# Reading a nanobody interface on Photosystem I subunit IV

The target is Photosystem I reaction center subunit IV from Cyanophyceae, and the binder is a nanobody.

Target sequence: MAIQRGAKVRVLRKESYWYRDVGTVAAVDTSGILYPVIVRFDKINYYNINTNNFREDELEVVEEPKPKAKASS

Starting nanobody: DVQLVESGGGLVQPGGSLRLSCAYSGSGITVDFVDWYRQAPGKERELVAGIWFDDDPDADSTNYADSVKGRFTISRDSAKNTVYLQMNSLKPEDTAVYYCNALIKVGGKYTNYWGQGTQVTVSS

Here is the predicted structure of the unmutated complex.
């Protein structure tokens, strides 16, 4: 199953600061780079860094993207 | 060539309102989300609100820190390349430098950008 923008994913890369933390897929780069899945995290205590790049095999999908809907106002 | 420019900060009384703007610019850019963070003196920078762009602006996804839910609203104007943070019912604990942050695609490469920040002061 291809990882899509908006999915909630758990980090499986043991060397990562965010290992076992859950982030949200912000973008999937299609340019052929080695780590195309860009994940955004709420936890930025590590030098104010809020995103990192991953391979799909370094991530576990824990929640699929929600269907398009207008946010409640 | 890529710039994020915050504006709209200032001094306001408790219970007051401010609207922050984050204008993004650059040749050939694609912006996928914009976050607002804030940092009070001596504290770590914390997420305030985020807006994740959809092709239909009415379908954008938004998220908020618990401390601001119901008081702050993030939105955008796609024609103006600007994201807004409407801050209502402001409290002294909202005093901080507010930063916009965006993941921006330029020339096929994503780079994470931060603005210089805008000061918001809520004084009782």
């Amino acid at each position: 199953m291809a990882i899509q923008r908006g999915a909630k994913v758990r980090v499986l890369r043991k060397e990562s600061y965010w290992y076992r933390d859950v982030g949200t897929v912000a973008a999937v780069d299609t340019s052929g780079i080695l780590y195309p899945v860009i994940v955004r995290f709420d936890k930025i205590n590590y030098y104010n860094i809020n995103t990192n790049n991953f391979r799909e095999d370094e991530l576990e999908v824990v929640e699929e993207p929600k269907p398009k809907a207008k946010a409640s106002s | 060539d890529v710039q994020l420019v915050e504006s709209g900060g200032g001094l306001v009384q408790p219970g007051g309102s401010l609207r922050l703007s984050c204008a993004y610019s650059g040749s050939g850019i694609t912006v996928d989300f914009v976050d607002w963070y804030r940092q009070a003196p001596g504290k770590e920078r914390e997420l305030v609100a985020g807006i994740w762009f959809d092709d239909d602006p009415d379908a954008d996804s938004t998220n908020y820190a618990d401390s601001v839910k119901g008081r702050f609203t993030i939105s955008r104007d796609s024609a103006k390349n600007t994201v807004y943070l409407q801050m209502n019912s402001l409290k002294p604990e909202d005093t901080a430098v507010y930063y916009c942050n965006a993941l921006i695609k330029v020339g096929g490469k994503y780079t994470n950008y931060w603005g210089q920040g805008t000061q918001v002061t809520v004084s009782s």

Residues are numbered sequentially along each chain, so the nanobody numbers do not follow an antibody scheme. Everything here, from the structures to the verdicts on binding, is computed by a model; none of it has been measured in a laboratory.

## CDR2 and CDR3 at the first strands

Q: The starting nanobody is the first incumbent. What happens if two CDR2 aromatics become more polar, through W52Y and F53Q, while a CDR3 glycine gains a ring through G108H?

A: This design is predicted to be neutral, so the incumbent stays. The binder's Trp52 packs across the target's Arg5, Thr24, Val25, Ala26 and Arg40, whereas Tyr52 reaches only Arg5 and Gly6. Position 53 hardly notices its substitution, because its hydrogen bond to Arg5 comes from the binder's backbone, which Gln53 still supplies. His108, like Gly108, makes only slight contact with the target, at Asp29. Binder Asp32 also trades a backbone hydrogen bond to Arg5 for a salt bridge with it, a swap between opposite charges that may help offset the lost packing.

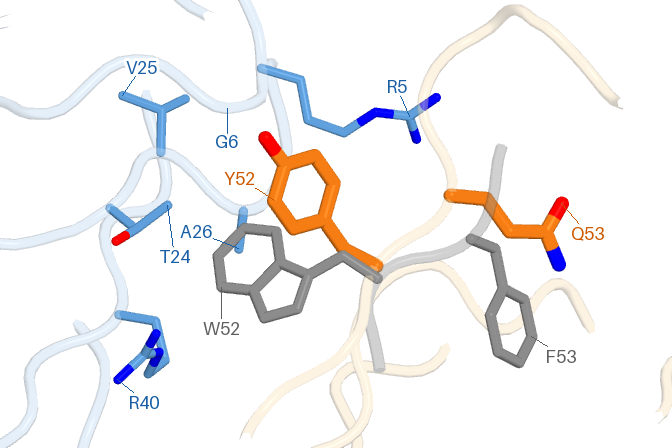
Close-up of W52Y and F53Q, with the old side chains in gray, the new ones in orange and the target's Arg5, Gly6, Thr24, Val25, Ala26 and Arg40 in blue. Here and below, any dashes link polar atoms that lie close in one sampled model; the text counts only contacts that most of the models share.

Q: What if the changes are G50S and F53K in CDR2, together with Y110Q in CDR3?

A: The modelled interface deteriorates, and the incumbent is kept. In the incumbent, the binder's Tyr110 packs on the target's Ala27, Asp29 and Ile38, Phe53 offers its backbone hydrogen bond to Arg5, and Gly50 only grazes Arg40. The model does not place the three new residues reliably, so their contacts cannot be read. One plausible reason for the loss is that Gln110 has no aromatic ring to lay against Ala27 and Ile38. The other two substitutions were made at the same time, however, and may share the blame.

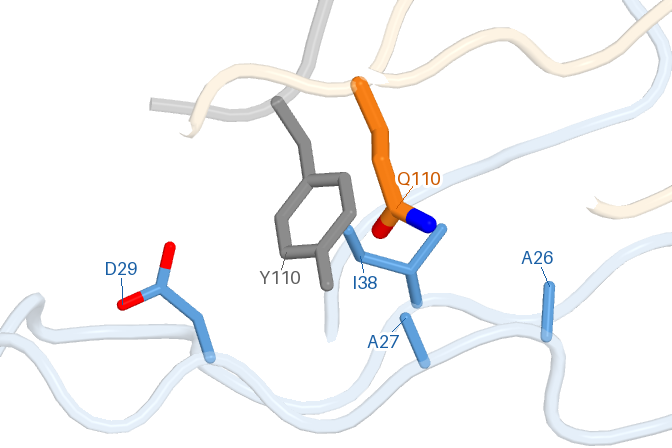
Close-up of Y110Q, with the target's Ala26, Ala27, Asp29 and Ile38.

Q: Does a single change of charge in CDR2, D58N, matter?

A: It is predicted to be neutral, and the incumbent stays in place. The binder's Asp58 has no steady contact with the target, and neither does Asn58. The substitution removes a negative charge while barely changing the size of the side chain, which probably matters little at a position that touches nothing. The one recorded shift is elsewhere: binder Asp35 now packs on the target's Arg40 as well as forming its salt bridge there.

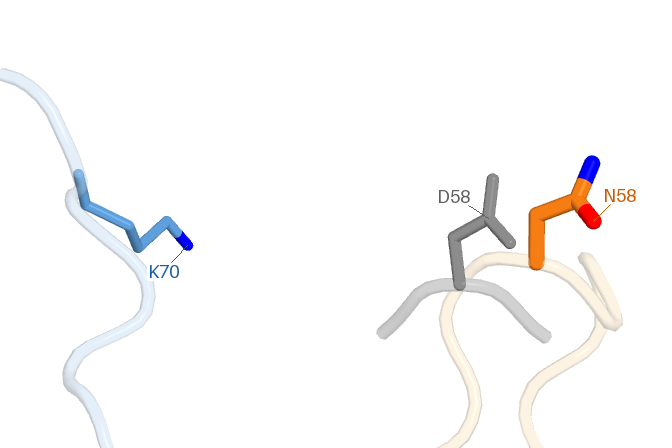
Close-up of D58N, with the target's Lys70.

## Where the three loops meet the sheet

Q: What if CDR1 has its charge reversed by D35R, while CDR3 takes on more bulk through G108I and Y110W?

A: This design is disfavored by the calculation, and the incumbent holds. Binder Asp35 forms a salt bridge with the target's Arg40. Arg35 would set a positive charge near another positive charge, which is a reasonable suspect for the loss. The model gives no dependable position for any of the three new side chains, so this is an inference from charge and not something seen in the structure. G108I and Y110W cannot be cleared by this result alone.

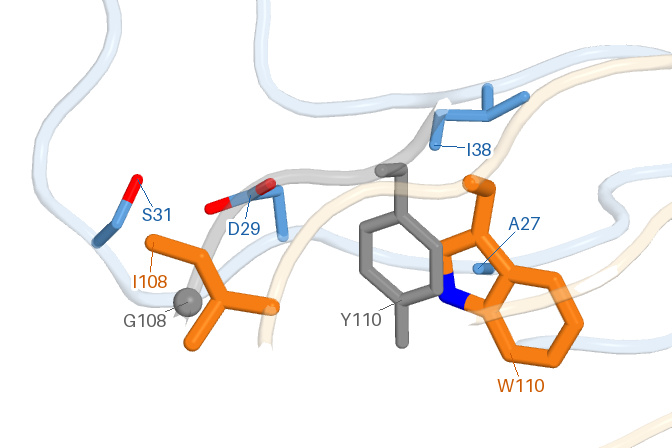
Close-up of Y110W and G108I, with the target's Ala27, Asp29, Ser31 and Ile38.

Q: Can CDR2 manage with W52N and F53Q if CDR3 also changes through N101T?

A: The calculation sees no real difference, so nothing is carried forward. Asn52 gives up the broad packing of Trp52 and makes a hydrogen bond to the target's Arg5 instead. Gln53 keeps the backbone hydrogen bond to Arg5. Thr101 loses the hydrogen bond that Asn101 makes to the target's Asn50 and is left with a slight contact. Elsewhere, binder Asp32 forms a salt bridge with Arg5, Asp35 gains a hydrogen bond to Asn50, and the side chain of Tyr37 gains one to the backbone of Asp42. These new polar contacts may roughly pay for the packing that is lost.

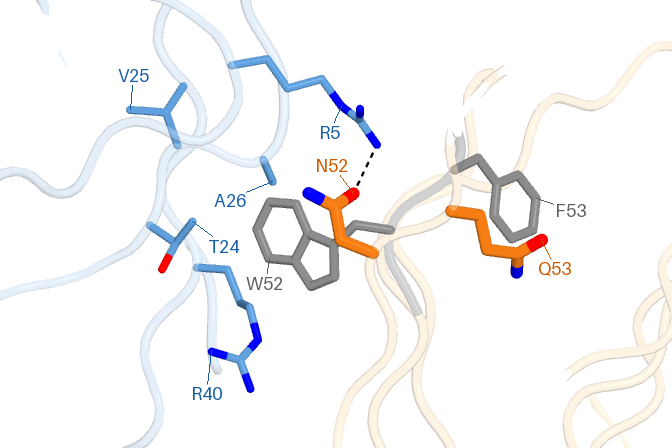
Close-up of W52N and F53Q, with the target's Arg5, Thr24, Val25, Ala26 and Arg40.

Q: What if CDR1 loses a charge through D35A, while CDR2 takes F53M and D54H?

A: The combination is predicted to be deleterious, and the incumbent survives. Two of the replaced residues form salt bridges in the incumbent: binder Asp35 with the target's Arg40, and binder Asp54 with the target's Lys68. Ala35 has no charge with which to answer Arg40, and this may be what costs the design. It would also fit the poor result when D35R was among the changes. The new side chains have no trustworthy placement, and the three effects cannot be separated.

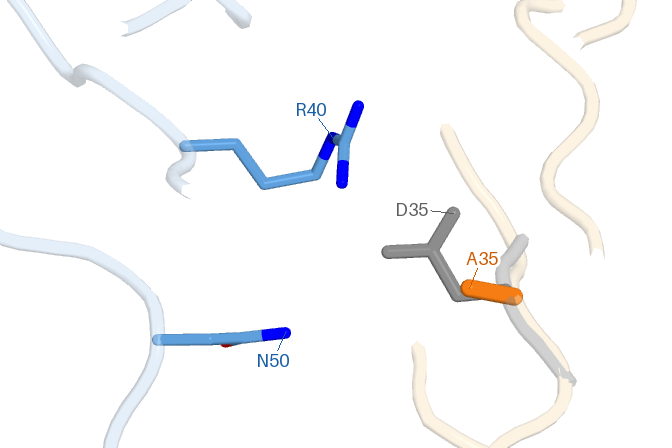
Close-up of D35A, with the target's Arg40 and Asn50.

Q: How does the design respond to a larger CDR1 aromatic, F33W, combined with L103K and N112Y in CDR3?

A: The three together are computed to be unfavorable, so the incumbent is unchanged. Binder Phe33 packs on the target's Ala26 and Arg40, Leu103 packs on Ile38, and Asn112 hydrogen-bonds to Asn50 and Thr51. None of the replacements is positioned with confidence. A likely contributor is L103K, which brings a charged side chain to a spot where a greasy one rests against greasy Ile38. F33W and N112Y remain possible causes too.

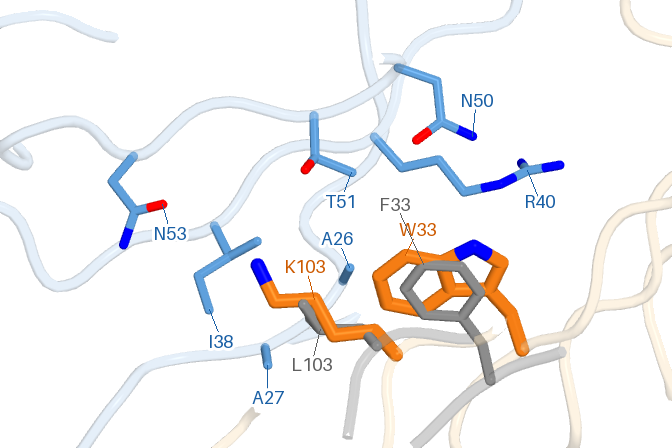
Close-up of F33W and L103K, with the target's Ala26, Ala27, Ile38, Arg40, Asn50, Thr51 and Asn53.

## Phe33, Leu103 and Tyr110

Q: What if CDR1 is trimmed by F33A while aromatics are added by D58W in CDR2 and G108F in CDR3?

A: The modelled interface comes out level with the incumbent, which is retained. Ala33 keeps its packing on the target's Arg40 but loses Ala26. Trp58, in contrast, finds new partners in the target's Lys70 and Ala71, which Asp58 does not touch. Phe108 makes only slight contact with Asp29, much as Gly108 does. Nearby, binder Asp56 gains a salt bridge with Lys68, and Ala59 packs on that same lysine. The larger surface of Trp58 may compensate for the smaller Ala33, though the combined result cannot prove it.

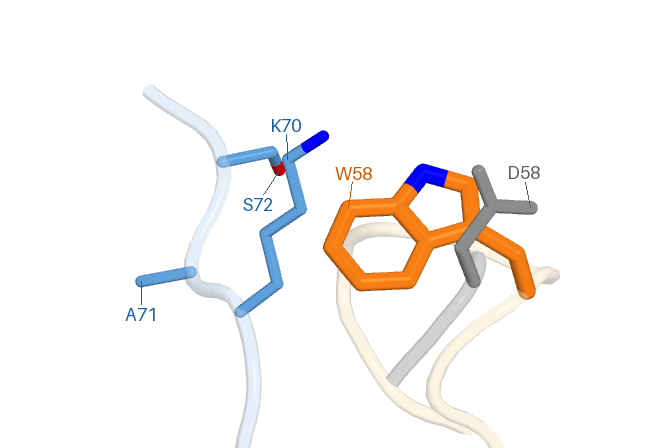
Close-up of D58W, with the target's Lys70, Ala71 and Ser72.

Q: What about F53W in CDR2 with L103D and G108Y in CDR3?

A: This trio is predicted to destabilize the complex, and the incumbent remains. It replaces binder Phe53, which gives a backbone hydrogen bond to the target's Arg5, and Leu103, which packs on Ile38. The model cannot settle on positions for the new residues. Asp103 is negatively charged where Lys103 was positive, and both came with a loss, so the problem may be charge of either sign beside Ile38. F53W and G108Y are still not excluded.

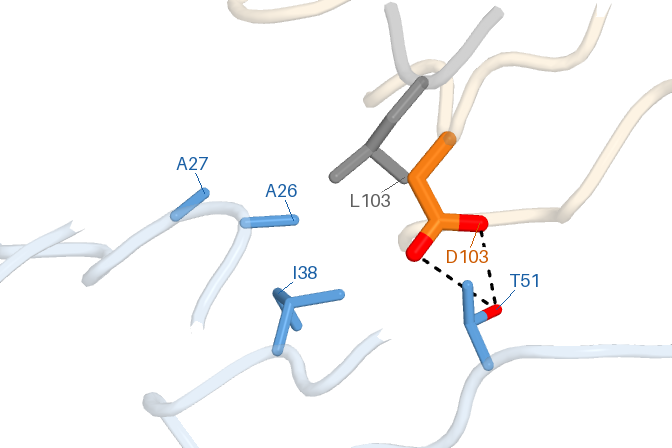
Close-up of L103D, with the target's Ala26, Ala27, Ile38 and Thr51.

Q: With no other change to confuse the picture, what does F33N do in CDR1?

A: Very little: the substitution is predicted to be neutral, and it is not carried forward. Phe33 packs on the target's Ala26 and Arg40, while Asn33 makes a hydrogen bond to Arg40. Binder Asn101 and Asn112 gain hydrogen bonds to Arg40 as well, and Leu103 now packs on it. Against that, Trp52 no longer packs on Arg5, and Glu44 loses its contacts with the target's Asn45. A polar side chain can partner a charged arginine, which may be why losing the ring costs so little.

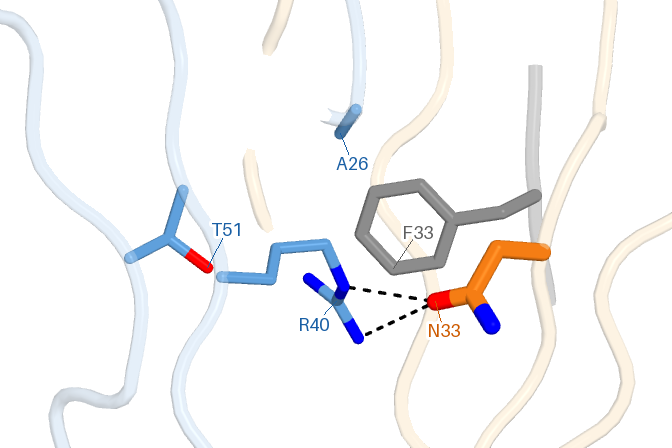
Close-up of F33N, with the target's Ala26, Arg40 and Thr51.

Q: And Y110W in CDR3, this time alone?

A: The calculation rates it about equal to the incumbent, which keeps its place. Trp110 still packs on the target's Ala27 and Ile38, although it gives up Asp29. The backbone hydrogen bond from binder Phe53 to Arg5 disappears, as do Glu44's contacts with Asn45. One aromatic ring standing in for another probably explains the small effect. This also shifts suspicion for the earlier loss with D35R and G108I toward those two substitutions, or toward the combination.

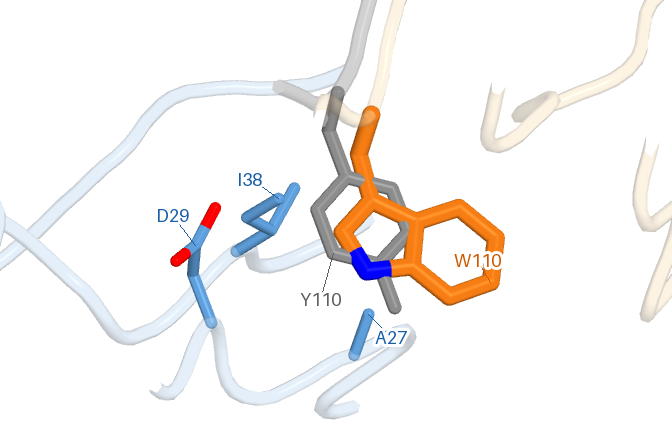
Close-up of Y110W, with the target's Ala27, Asp29 and Ile38.

Q: What follows from two small polar residues in CDR2, D58S and A59S, alongside L103R in CDR3?

A: The modelled interface deteriorates, and the incumbent stands. Binder Asp58 has no steady target contact to lose, and Ala59 only brushes the target's Lys68 and Ala69. Leu103 is the one with real packing, on Ile38. No reliable contacts can be read for the replacements, but Arg103 is the third charged residue at this position to appear in a losing combination. That makes the charge a reasonable suspect, though still not an isolated one.

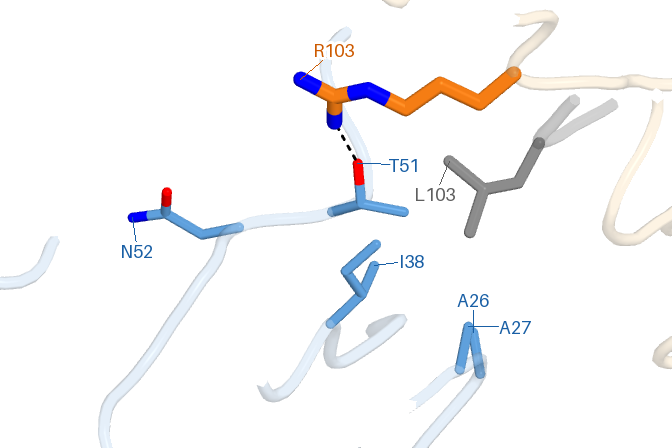
Close-up of L103R, with the target's Ala26, Ala27, Ile38, Thr51 and Asn52.

## The Lys68 edge of CDR2

Q: What if a charged CDR2 residue becomes aromatic, through D54Y alone?

A: The substitution is predicted to stabilize the complex by a large margin, and this design becomes the incumbent. Asp54 both packs on the target's Lys68 and forms a salt bridge with it. Tyr54 gives up the salt bridge and keeps the packing. Around it, binder Asp32 adds a salt bridge with Arg5, Phe33 packs on Thr51, and the backbone of Ala59 hydrogen-bonds to Lys68. A broad aromatic ring may suit the long side chain of lysine better than a small acid does, but the listed contacts do not fully account for so large a gain.

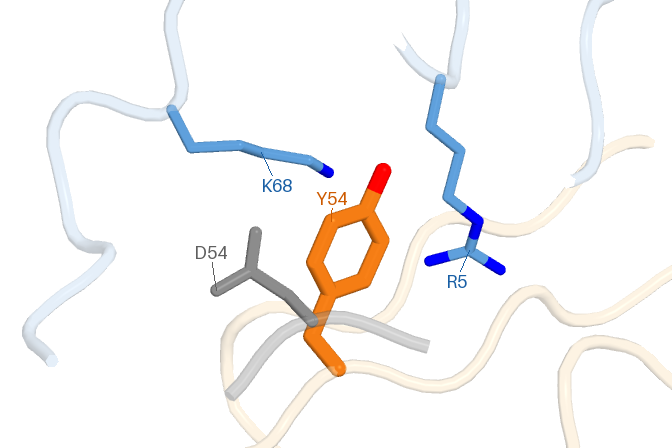
Close-up of D54Y, with the target's Arg5 and Lys68.

Q: Now that Tyr54 is in the incumbent, what happens if it is reversed by Y54D, with D56H beside it in CDR2 and N101Q in CDR3?

A: The calculation strongly disfavors this design, so Tyr54 stays. Asp54 recovers its salt bridge with the target's Lys68 but not the packing. His56 only skims Lys70, where Asp56 has no steady contact, and Gln101 keeps the hydrogen bond to Asn50 while adding some packing there. With position 101 still engaged, the return of Asp54 is the likeliest source of the loss, in keeping with the large gain from D54Y alone. Even so, three substitutions were made together.

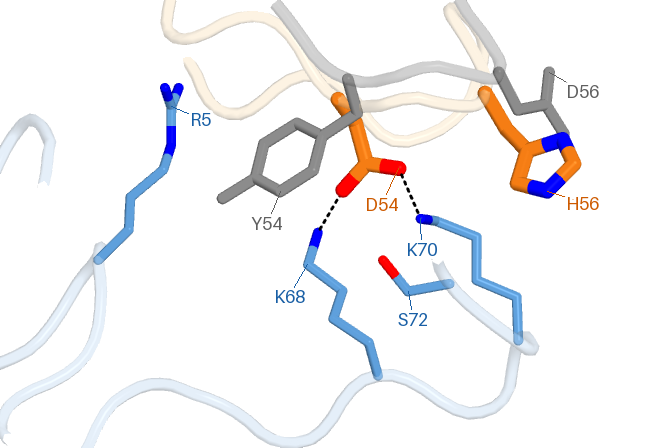
Close-up of Y54D and D56H, with the target's Arg5, Lys68, Lys70 and Ser72.

Q: Does one more carbon in a neighboring CDR2 acid, D55E, change anything?

A: It is predicted to be neutral, and the incumbent is unaltered. Neither Asp55 nor Glu55 has a steady contact with the target. The charge is the same and the side chain is only slightly longer, so a flat result is what one would expect from a position that faces no partner.

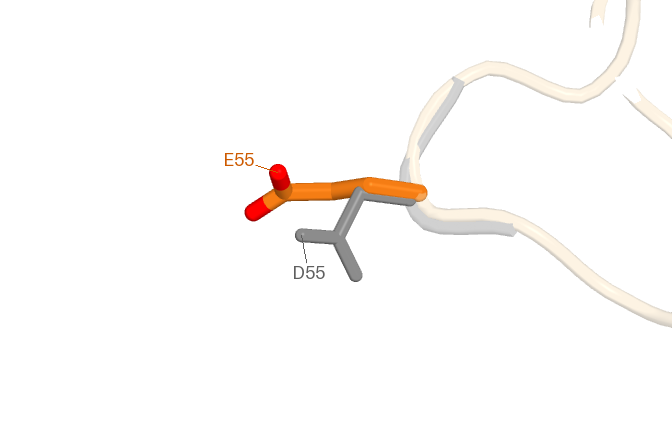
Close-up of D55E, where no target residue is close enough to be drawn.

## CDR2 and its neighbors over Arg5

Q: What if CDR2 receives an acid through W52D, while CDR3 changes through N101H and N112S?

A: The complex is predicted to be strongly destabilized, and the incumbent is kept. All three positions matter in the incumbent: binder Trp52 packs on the target's Arg5, Thr24, Val25, Ala26 and Arg40, Asn101 hydrogen-bonds to Asn50, and Asn112 does so to Asn50 and Thr51. The new side chains are not confidently placed. Losing the packing of Trp52 is not a sufficient explanation, since Asn52 also lost it in a design that came out neutral. The contacts leave the cause open.

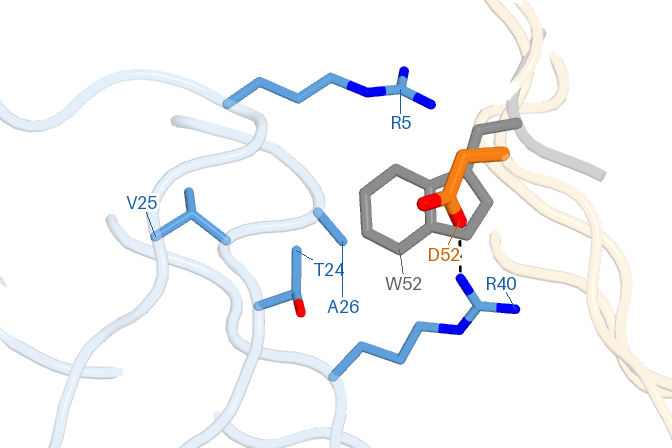
Close-up of W52D, with the target's Arg5, Thr24, Val25, Ala26 and Arg40.

Q: What if three neighbors become aliphatic or nearly so, through D32L in CDR1 with W52M and F53L in CDR2?

A: The trio is computed to be favorable, a plain improvement, and it becomes the incumbent. Leu32 and Leu53 both keep their backbone hydrogen bonds to the target's Arg5, but the salt bridge from Asp32 is gone. Met52 packs only on Arg5, far less than Trp52 covers. In exchange, binder Tyr54 now packs on Arg5 too, and the framework residue Trp114 packs on Ile44 and hydrogen-bonds through its side chain to the backbone of Asn48. Some framework contacts are lost, including Tyr37's hydrogen bond to Asn50. The contacts do not show why the balance is positive, and no single substitution can claim the credit.

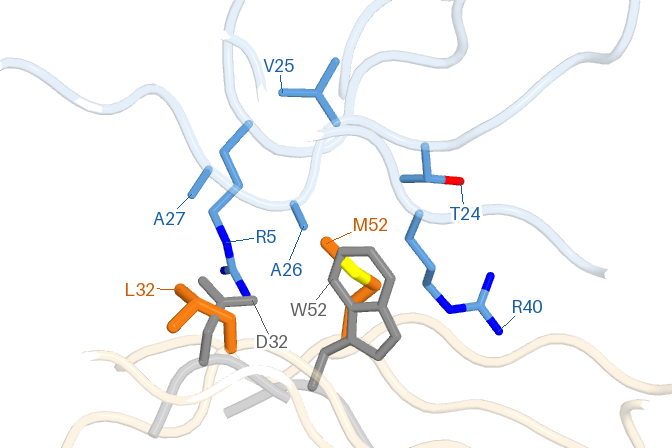
Close-up of W52M and D32L, with the target's Arg5, Thr24, Val25, Ala26, Ala27 and Arg40.

## The whole complex

The overall best is this last incumbent, which carries D32L, W52M, F53L and D54Y. It is predicted to be far better than the starting nanobody, and the model is confident of its interface.

Final nanobody: DVQLVESGGGLVQPGGSLRLSCAYSGSGITVLFVDWYRQAPGKERELVAGIMLYDDPDADSTNYADSVKGRFTISRDSAKNTVYLQMNSLKPEDTAVYYCNALIKVGGKYTNYWGQGTQVTVSS

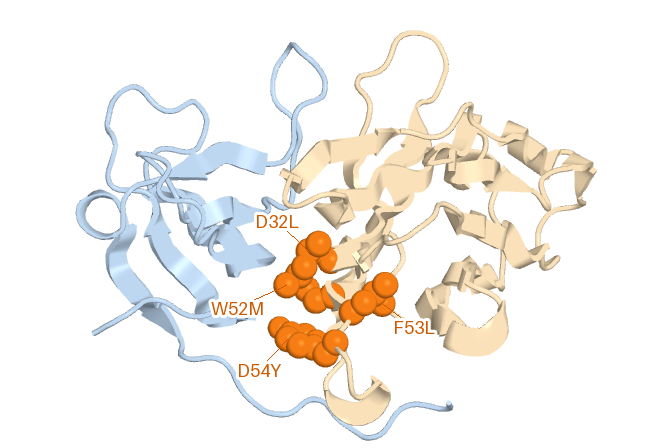
The whole final complex, with the target in pale blue, the binder in pale orange and the side chains that differ from the start shown as orange spheres.

## What this target wants from a binder

The clearest preference in these predictions is for an aromatic side chain at binder position 54, near the target's Lys68 and Arg5. Tyr is strongly favored over Asp there, even though Asp can form a salt bridge.

Around the target's Arg40, the predictions favor keeping an acid at position 35; both designs that removed it fared worse, though always with other changes. Position 33 is more forgiving: Asn alone is neutral, and so is Ala in company.

Against Ile38, position 103 is best left greasy. Lys, Asp and Arg there all came with losses, though never alone. Position 110 calls for an aromatic ring, with Tyr and Trp about equal and Gln doubtful.

At Arg5, the backbone of residues 32 and 53 does much of the work, which may be why their side chains can vary. Position 52 accepts several side chains in combination, but Asp is a risk. Asn101 and Asn112 offer hydrogen bonds to Asn50 and are sensible to keep, although their own contributions were never isolated. Positions 55 and 58 make no steady contact in the incumbent, and small changes there are expected to do little.